# A minibinder for the strand 7–12 face of 2-deoxy-D-gluconate 3-dehydrogenase

The target is 2-deoxy-D-gluconate 3-dehydrogenase, an enzyme that oxidizes a sugar acid; the chain used here may be only one domain of it.

Target sequence: MSLRGKGKIINLGSILALASNAVTAAYSASKGGVLQLTRSLACAWAADGITVNVIQPGWIDTALSRQARVDIPGHAERVVATTPLGRWGEPEDLIGATLFLASTASDFVTGASLVVDGGVTAHI

The binder is a 92-residue minibinder, which began as follows.

Starting binder sequence: SLRERADEAVERQFEAARRARAEGEGEFTSTFRISYLDEDGRPNVVILNPIFDFEADSYSDASLRAFLTLAVALAVRIYENVGRNPTLEASP

Folding the sequences together gives this model.
Amino acid sequence: MSLRGKGKIINLGSILALASNAVTAAYSASKGGVLQLTRSLACAWAADGITVNVIQPGWIDTALSRQARVDIPGHAERVVATTPLGRWGEPEDLIGATLFLASTASDFVTGASLVVDGGVTAHI
Amino acid sequence: SLRERADEAVERQFEAARRARAEGEGEFTSTFRISYLDEDGRPNVVILNPIFDFEADSYSDASLRAFLTLAVALAVRIYENVGRNPTLEASP
């Protein structure tokens, strides 16, 4: 066993790195920063056998996010209406992308942004 | 159990993030490290990073906990699906 193993770094971002709205300017700037950090570290660590990628989740239904839906009138309905797949995402919707980026199937994938959002950011 | 350990990890990381924010730290990273041996016995590591920028401070306690809950759920699924002898470690 003479060679180093592989490293897979998976950052967790947000579709607000790629699109924004009038009330999330600082959050969107922060998540844009995660995207550029992902790219920079991918370049810096490729020679060490380390890939660096980011998953960009859309609107994900968690037990804790349900209170935010109650507090923001119409939010739950707007998410459904603006998501081409017609529903909130669930944590389970991110598992495939996560396992892909963790596996040897993604050995040539680095510096990538993988959107899992049911089509929100592909839709105008 | 694995579920109980995952719940404890969420709470530990949430408290660490709240402390960092209260102490005026501008950025906090919660790191979930999964180490294992591949089919050739070589060590591999997968790192799942939710990254927070508290200078932007758009996080309620609820949304912070939600992101960490999601991150732990994903880290557990990596742990369950990688090669031999996996370990899962979380650090602030």
């Amino acid at each position: 066993m003479s060679l180093r193993g592989k490293g897979k770094i998976i950052n967790l971002g947000s579709i607000l790195a790629l699109a924004s709205n009038a009330v999330t300017a600082a959050y969107s700037a922060s998540k844009g920063g995660v995207l550029q950090l992902t790219r920079s570290l991918a370049c810096a660590w490729a020679a060490d056998g380390i890939t660096v990628n980011v998953i960009q989740p859309g609107w994900i239904d968690t037990a804790l996010s349900r209170q935010a839906r109650v507090d923001i009138p119409g939010h739950a309905e707007r998410v459904v209406a603006t998501t081409p797949l017609g529903r909130w995402g669930e944590p389970e919707d991110l598992i495939g992308a996560t396992l892909f980026l963790a596996s040897t199937a993604s050995d040539f994938v680095t510096g990538a942004s993988l959107v899992v959002d049911g089509g929100v950011t592909a839709h105008i | 159990s694995l579920r109980e350990r995952a719940d404890e990890a969420v709470e530990r990381q949430f408290e660490a993030a709240r402390r960092a924010r209260a102490e005026g730290e501008g950025e906090f990273t919660s790191t979930f490290r999964i180490s294992y041996l591949d089919e050739d016995g070589r060590p591999n590591v997968v790192i799942l990073n939710p990254i927070f920028d508290f200078e932007a401070d758009s996080y309620s306690d609820a949304s912070l906990r939600a992101f960490l809950t999601l991150a732990v759920a994903l880290a557990v699924r990596i742990y369950e699906n990688v090669g031999r002898n996996p370990t899962l470690e979380a650090s602030p």

The site on the target centers on a strand, Gly7 to Leu12, preceded by a loop from Ser2 to Lys6. Helical residues flank it: Ala26 to Leu37 on one side, Pro91 to Ala102 on another, with Leu64 nearby. Much of this surface is greasy, with lysines at 6, 8 and 31.

The starting binder laid its own strand 2 against the target strand. Binder residues Val45, Ile47 and Asn49 formed backbone-to-backbone hydrogen bonds with target residues Lys6, Lys8, Ile10 and Leu12. Binder helix 2 added Leu70, Leu74, Arg77 and Ile78, which sat against target residues Leu12, Pro91, Leu94, Ile95 and Thr98.

None of these binders was made or tested in a laboratory: the structures and the effects on binding are all computed. Each trial below is compared with the parent, meaning the best design so far.

## Trial 1: I78W

With I78W introduced, the predicted affinity of the binder for the target fell sharply, and the parent was kept. Ile78, in binder helix 2, had rested on target Thr98. With tryptophan there, the model gave no trustworthy placement, so its contacts cannot be read. The much larger side chain may simply have lacked room.

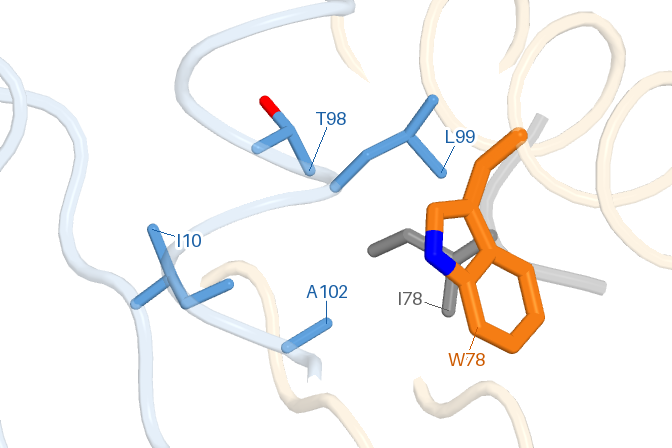
Close-up of I78W, with the old side chain in gray, the new one in orange and target residues Ile10, Thr98, Leu99 and Ala102 in blue. In every panel, a dashed line is a polar contact in that particular model; a bond that most other predictions lack is treated as absent in the text.

## Trial 2: G41Q/A56L/L74A

As long as G41Q/A56L/L74A is included, the binder is predicted to underperform the parent by a wide margin, so none of the three was carried forward. Gly41, in strand 2, had no lasting contact with the target, and Ala56, in a loop, touched target Ser30. Leu74, in helix 2, reached target residues Leu12, Leu94, Ile95 and Thr98. The altered pose was too uncertain to interpret. Cutting Leu74 back to alanine removes greasy surface and may have contributed, but the three changes were not separated.

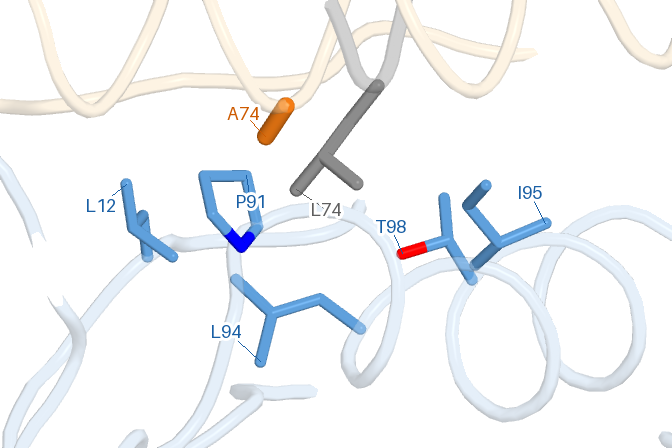
Close-up of L74A, with target residues Leu12, Pro91, Leu94, Ile95 and Thr98.

## Trial 3: L70F

With L70F, the binder was predicted to hold the target much less firmly, and the parent stayed in place. Position 70 lies in helix 2, and phenylalanine touched the same target residues as leucine had: Leu12, Pro91 and Leu94. The losses were elsewhere, between binder Ile51 and target Asn11 and between binder Arg65 and target Leu64. One inference is that the bulkier ring fitted only at the expense of its surroundings.

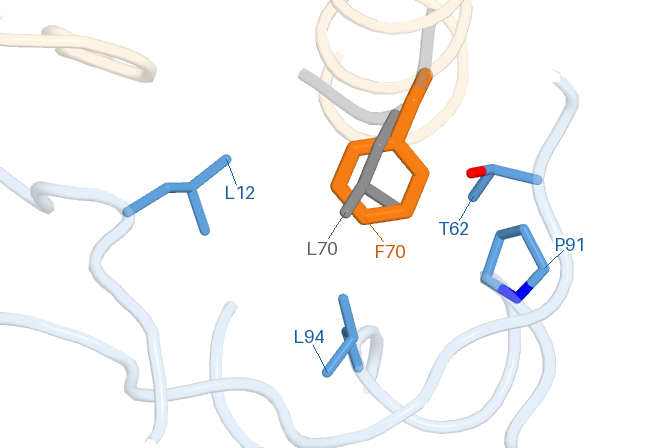
Close-up of L70F, with target residues Leu12, Thr62, Pro91 and Leu94.

## Trial 4: E25P

Applied to this binder, E25P is predicted to be beneficial for binding the target, and it became part of the parent. Residue 25 sits in a binder loop and had no lasting target contact as either glutamate or proline. The one recorded change was a loss, of the contact between binder Asp53 and target Ser30. The contacts therefore do not explain the gain. Proline does stiffen a chain, so a steadier loop is possible.

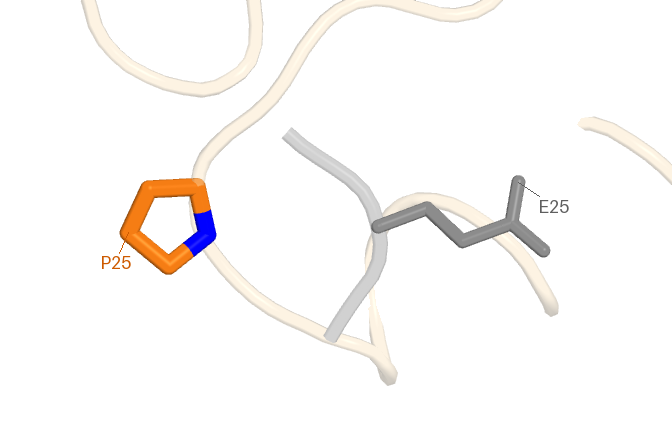
Close-up of E25P, with the old binder laid onto the new pose and no target residue near enough to be drawn.

## Trial 5: I47L/L70F/A71E

Checked in silico, I47L/L70F/A71E looks like a large predicted downgrade for the binder, and the parent was left unchanged. Leu47, in strand 2, kept the backbone hydrogen bonds to target Lys8 and Ile10 and the contact with Ile9. In helix 2, Phe70 kept target Pro91 and Leu94 but lost Ile15 and Ile60, while Glu71 leaned on target Leu12. The whole pose moved, and binder Ile51 lost its backbone pairing with Leu12. Placing a charged glutamate against a greasy leucine is a plausible cost, though the trial cannot assign blame among the three.

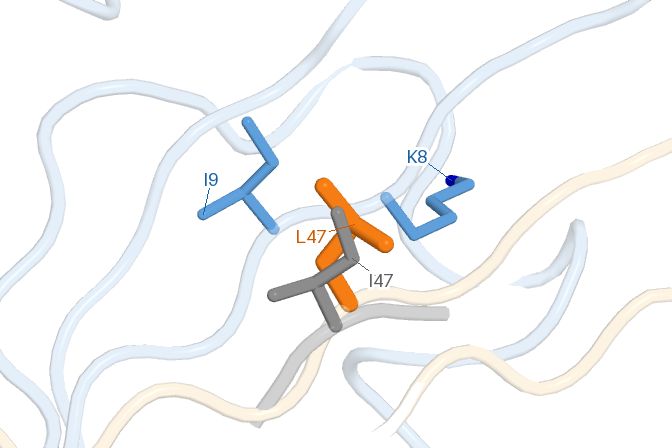
Close-up of I47L, with target residues Lys8 and Ile9.

## Trial 6: E27L/S63E/L70K

The binder was altered by E27L/S63E/L70K, and its predicted grip on the target was greatly loosened; the parent again stood. Glu27, in strand 1, and Ser63, in helix 2, had made only marginal contacts. Leu70 had touched target Ile15, Ile60, Pro91 and Leu94, whereas Lys70 kept only Ile60. The pose shifted too, and strand 2 lost contacts with target Lys6 through binder Asn44 and Val45. A charged lysine suits a greasy patch poorly, which may be part of the story, but the substitutions were made together.

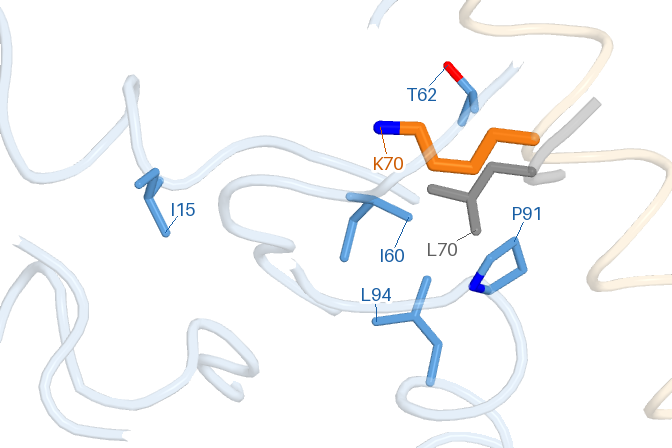
Close-up of L70K, with target residues Ile15, Ile60, Thr62, Pro91 and Leu94.

## Trial 7: Y36V/P43M/F67I

With Y36V/P43M/F67I introduced, the predicted affinity of the binder for the target fell steeply, and none of the changes was retained. Tyr36, in strand 1, had no lasting target contact. Pro43, in strand 2, had met target Leu3, and Phe67, in helix 2, had met target Leu12 and Ile15. No dependable pose came out of the model, so neither the contacts nor the separate contributions can be worked out.

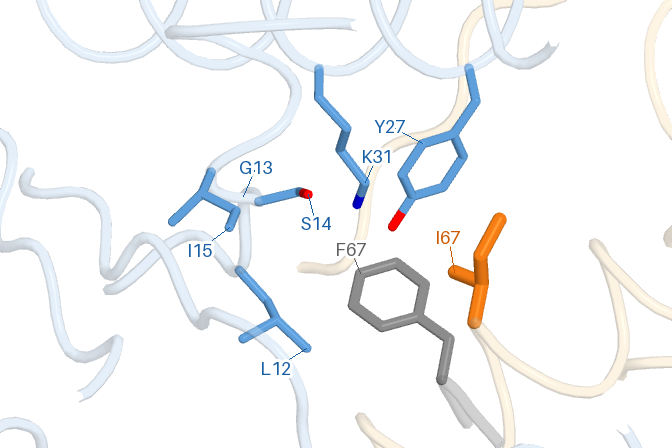
Close-up of F67I, with target residues Leu12, Gly13, Ser14, Ile15, Tyr27 and Lys31.

## Trial 8: N44R/N49Q/F67S

As long as N44R/N49Q/F67S is included, the binder is predicted to outbind the parent, and all three were carried forward. In strand 2, Asn44 had used its side chain to hydrogen-bond the backbone of target Lys6; Arg44 instead lay along Gly5 and Lys6. Gln49 preserved every contact Asn49 had made with target Ile10, Asn11 and Leu12. Ser67 gave up the contacts with Leu12 and Ile15. Elsewhere, binder Asp53 regained target Ser30, and the backbone of binder Ile51 bonded to Lys31 instead of Leu12. The longer arginine may cover more of the target loop, but the gain belongs to the set.

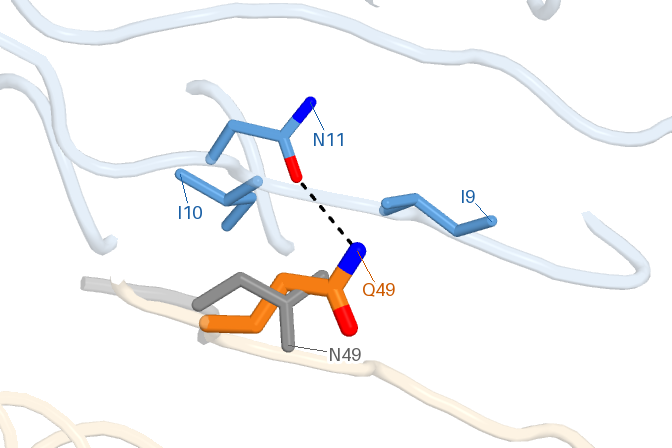
Close-up of N49Q, with target residues Ile9, Ile10 and Asn11.

## Trial 9: R65P

With R65P, the binder was predicted to hold the target far less firmly, and the parent was kept. Residue 65 lies in helix 2 and touched target Leu64 both before and after. Binder Tyr59 lost its contact with target Tyr27. Proline disrupts helices, so the likelier harm is to the helix itself rather than to this one contact.

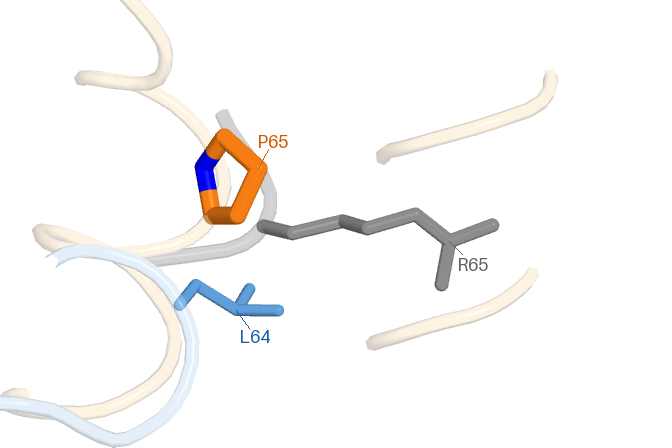
Close-up of R65P, with target residue Leu64.

## Trial 10: L48F

Applied to this binder, L48F is predicted to be detrimental to binding the target, and it was not adopted. Leu48, in strand 2, sat against target Ile10 and Leu12. Phe48 kept both and added Thr98, but binder Leu74 lost its contact with Leu12. The larger ring may have crowded that neighbor.

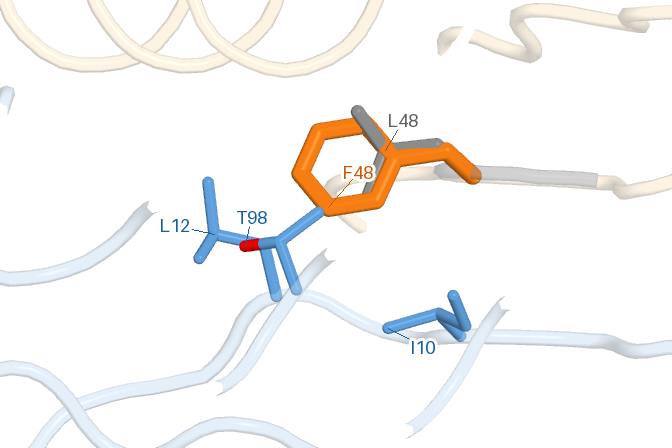
Close-up of L48F, with target residues Ile10, Leu12 and Thr98.

## Trial 11: V46I

Checked in silico, V46I looks like a wash for predicted binding, so the parent was retained. Val46, in strand 2, touched target Lys8 and Ala102; Ile46 kept only Ala102, and binder Arg44 lost its contact with Lys6. The two side chains are both greasy and close in size, which fits the small effect.

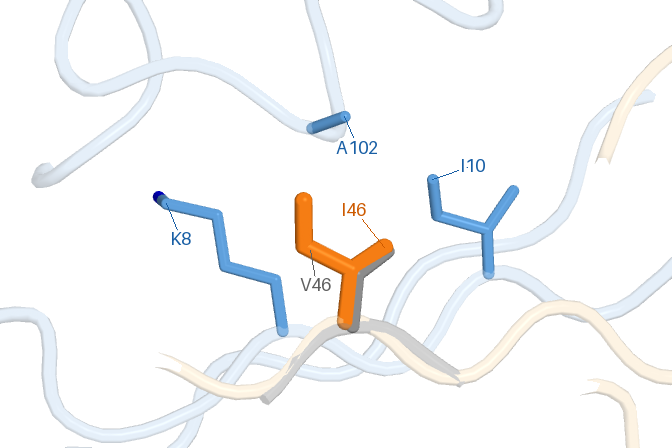
Close-up of V46I, with target residues Lys8, Ile10 and Ala102.

## Trial 12: L48M/A66W/L70V

The binder was altered by L48M/A66W/L70V, and its predicted grip on the target was badly loosened; the parent did not change. Leu48 had met target Ile10 and Leu12, Ala66 had met Leu64, and Leu70 had met Pro91 and Leu94, the last two from helix 2. The new pose was not reliable enough to show what replaced them. Tryptophan is far larger than alanine and may not have fitted, but no single change can be blamed.

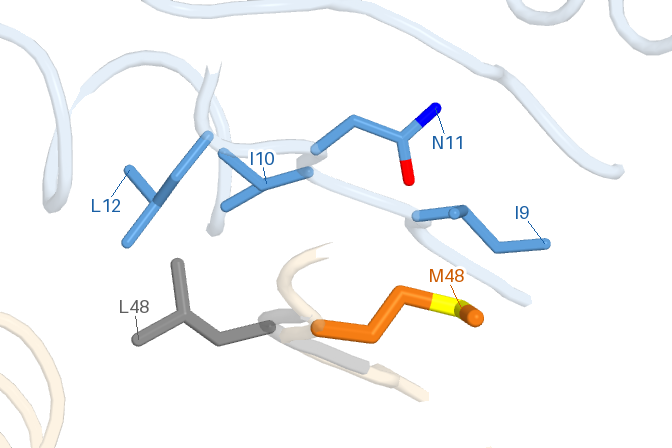
Close-up of L48M, with the variant laid onto the earlier design's pose and target residues Ile9, Ile10, Asn11 and Leu12.

## Trial 13: R44D

With R44D introduced, the predicted affinity of the binder for the target fell heavily, and Arg44 stayed in the parent. Arg44 had lain along target Gly5 and Lys6; the model could not place Asp44 with any confidence. Charge alone would have favored aspartate beside a lysine, so the shorter side chain's lost reach is the more plausible cause.

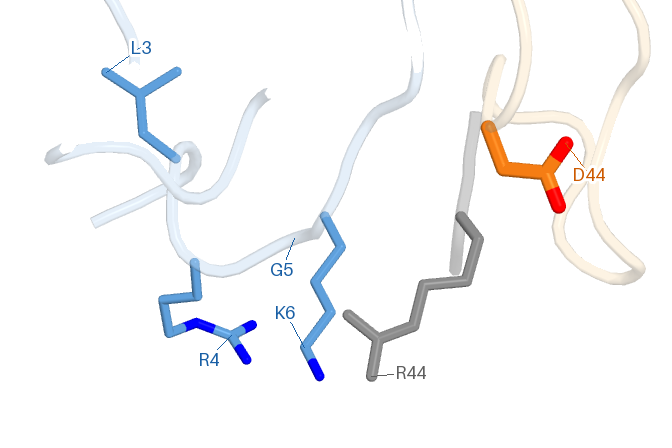
Close-up of R44D, with target residues Leu3, Arg4, Gly5 and Lys6.

## Trial 14: I47F

As long as I47F is included, the binder is predicted to outbind the parent, and the substitution was carried forward. Phe47, in strand 2, kept the backbone hydrogen bonds to target Lys8 and Ile10 and still covered Ile9. Binder Gln49 lost some packing on Asn11. The list of contacts does not account for the gain, though the larger aromatic ring may bury more of the greasy surface at Ile9.

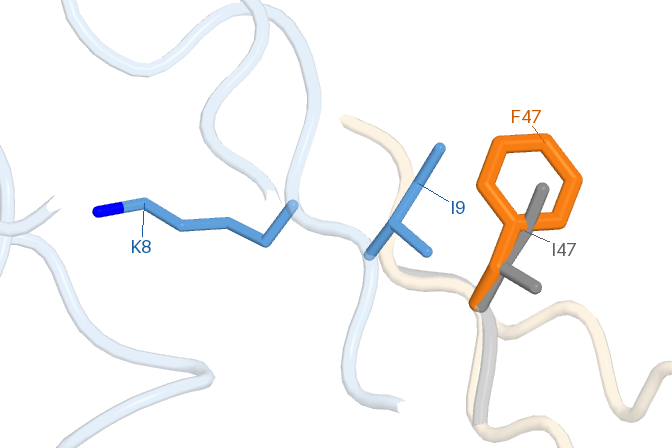
Close-up of I47F, with target residues Lys8 and Ile9.

## Trial 15: D53Q

With D53Q, the binder was predicted to hold the target less firmly, and Asp53 was kept. Asp53, in strand 3, touched target Ser30; Gln53 touched Ser30 and also Gly33. An extra contact thus came with a weaker prediction. The loss of aspartate's negative charge is one possible reason.

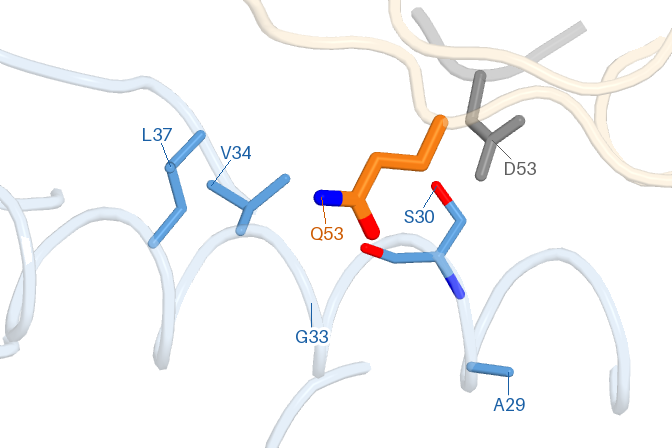
Close-up of D53Q, with target residues Ala29, Ser30, Gly33, Val34 and Leu37.

## Trial 16: Q49N

Applied to this binder, Q49N is predicted to be neutral for binding the target, so the parent kept Gln49. Asn49 retained the backbone bonds to target Ile10 and Leu12 and the hydrogen bond to Asn11, and it also packed on Asn11. Both side chains are polar amides, which fits the small difference.

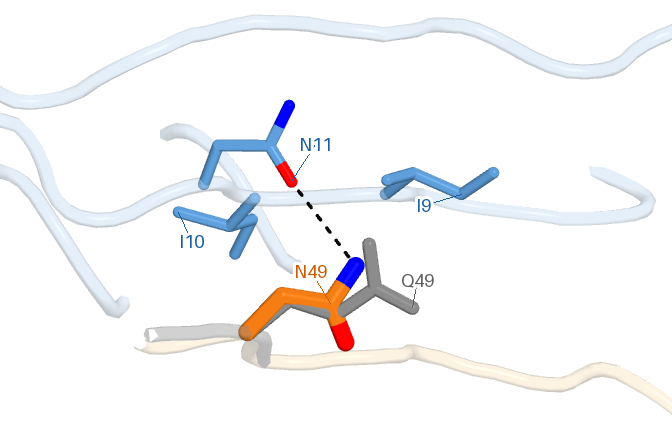
Close-up of Q49N, with target residues Ile9, Ile10 and Asn11.

## The final design

The best design was the parent left by trial 14, carrying E25P/N44R/I47F/N49Q/F67S. It is predicted to bind far better than the starting binder, through a confidently modelled interface.

Final binder sequence: SLRERADEAVERQFEAARRARAEGPGEFTSTFRISYLDEDGRPRVVFLQPIFDFEADSYSDASLRASLTLAVALAVRIYENVGRNPTLEASP

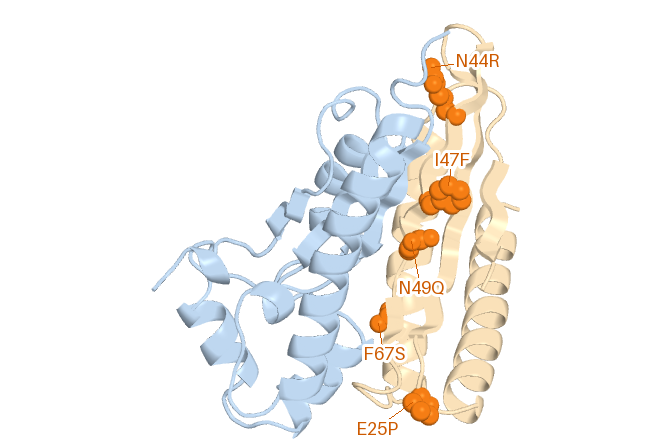
The whole final complex, with the target in pale blue, the binder in pale orange and the side chains that differ from the start as orange spheres.

## What this target wants from a binder

The predictions favor a binder strand paired with target residues Lys6 to Leu12. In the final model, binder Val45, Phe47 and Gln49 carry that backbone pairing. Position 47 favors a large greasy side chain over Ile9, with phenylalanine predicted better than isoleucine. Position 49 accepts either asparagine or glutamine, both of which reach Asn11, and position 46 accepts valine or isoleucine.

At position 44, a long arginine along the target's Gly5 and Lys6 is favored over aspartate; its advantage over asparagine was seen only alongside other changes. At position 53, aspartate near Ser30 is favored over glutamine.

Helix 2 should present fitted, greasy side chains to Pro91, Leu94, Ile95 and Thr98. Leucine is the safest choice at 70: phenylalanine alone was predicted much worse, while lysine and valine appeared only in losing combinations. Leucine at 48 is favored over phenylalanine, and isoleucine at 78 over tryptophan. Leucine at 74 is probably worth keeping, though alanine was never tried there alone.

The predictions advise against proline within helix 2 and against oversized rings where the fit is already close. They also caution against judging a substitution by its contacts alone: proline at 25 helped without touching the target, while glutamine at 53 gained a contact and still lost ground.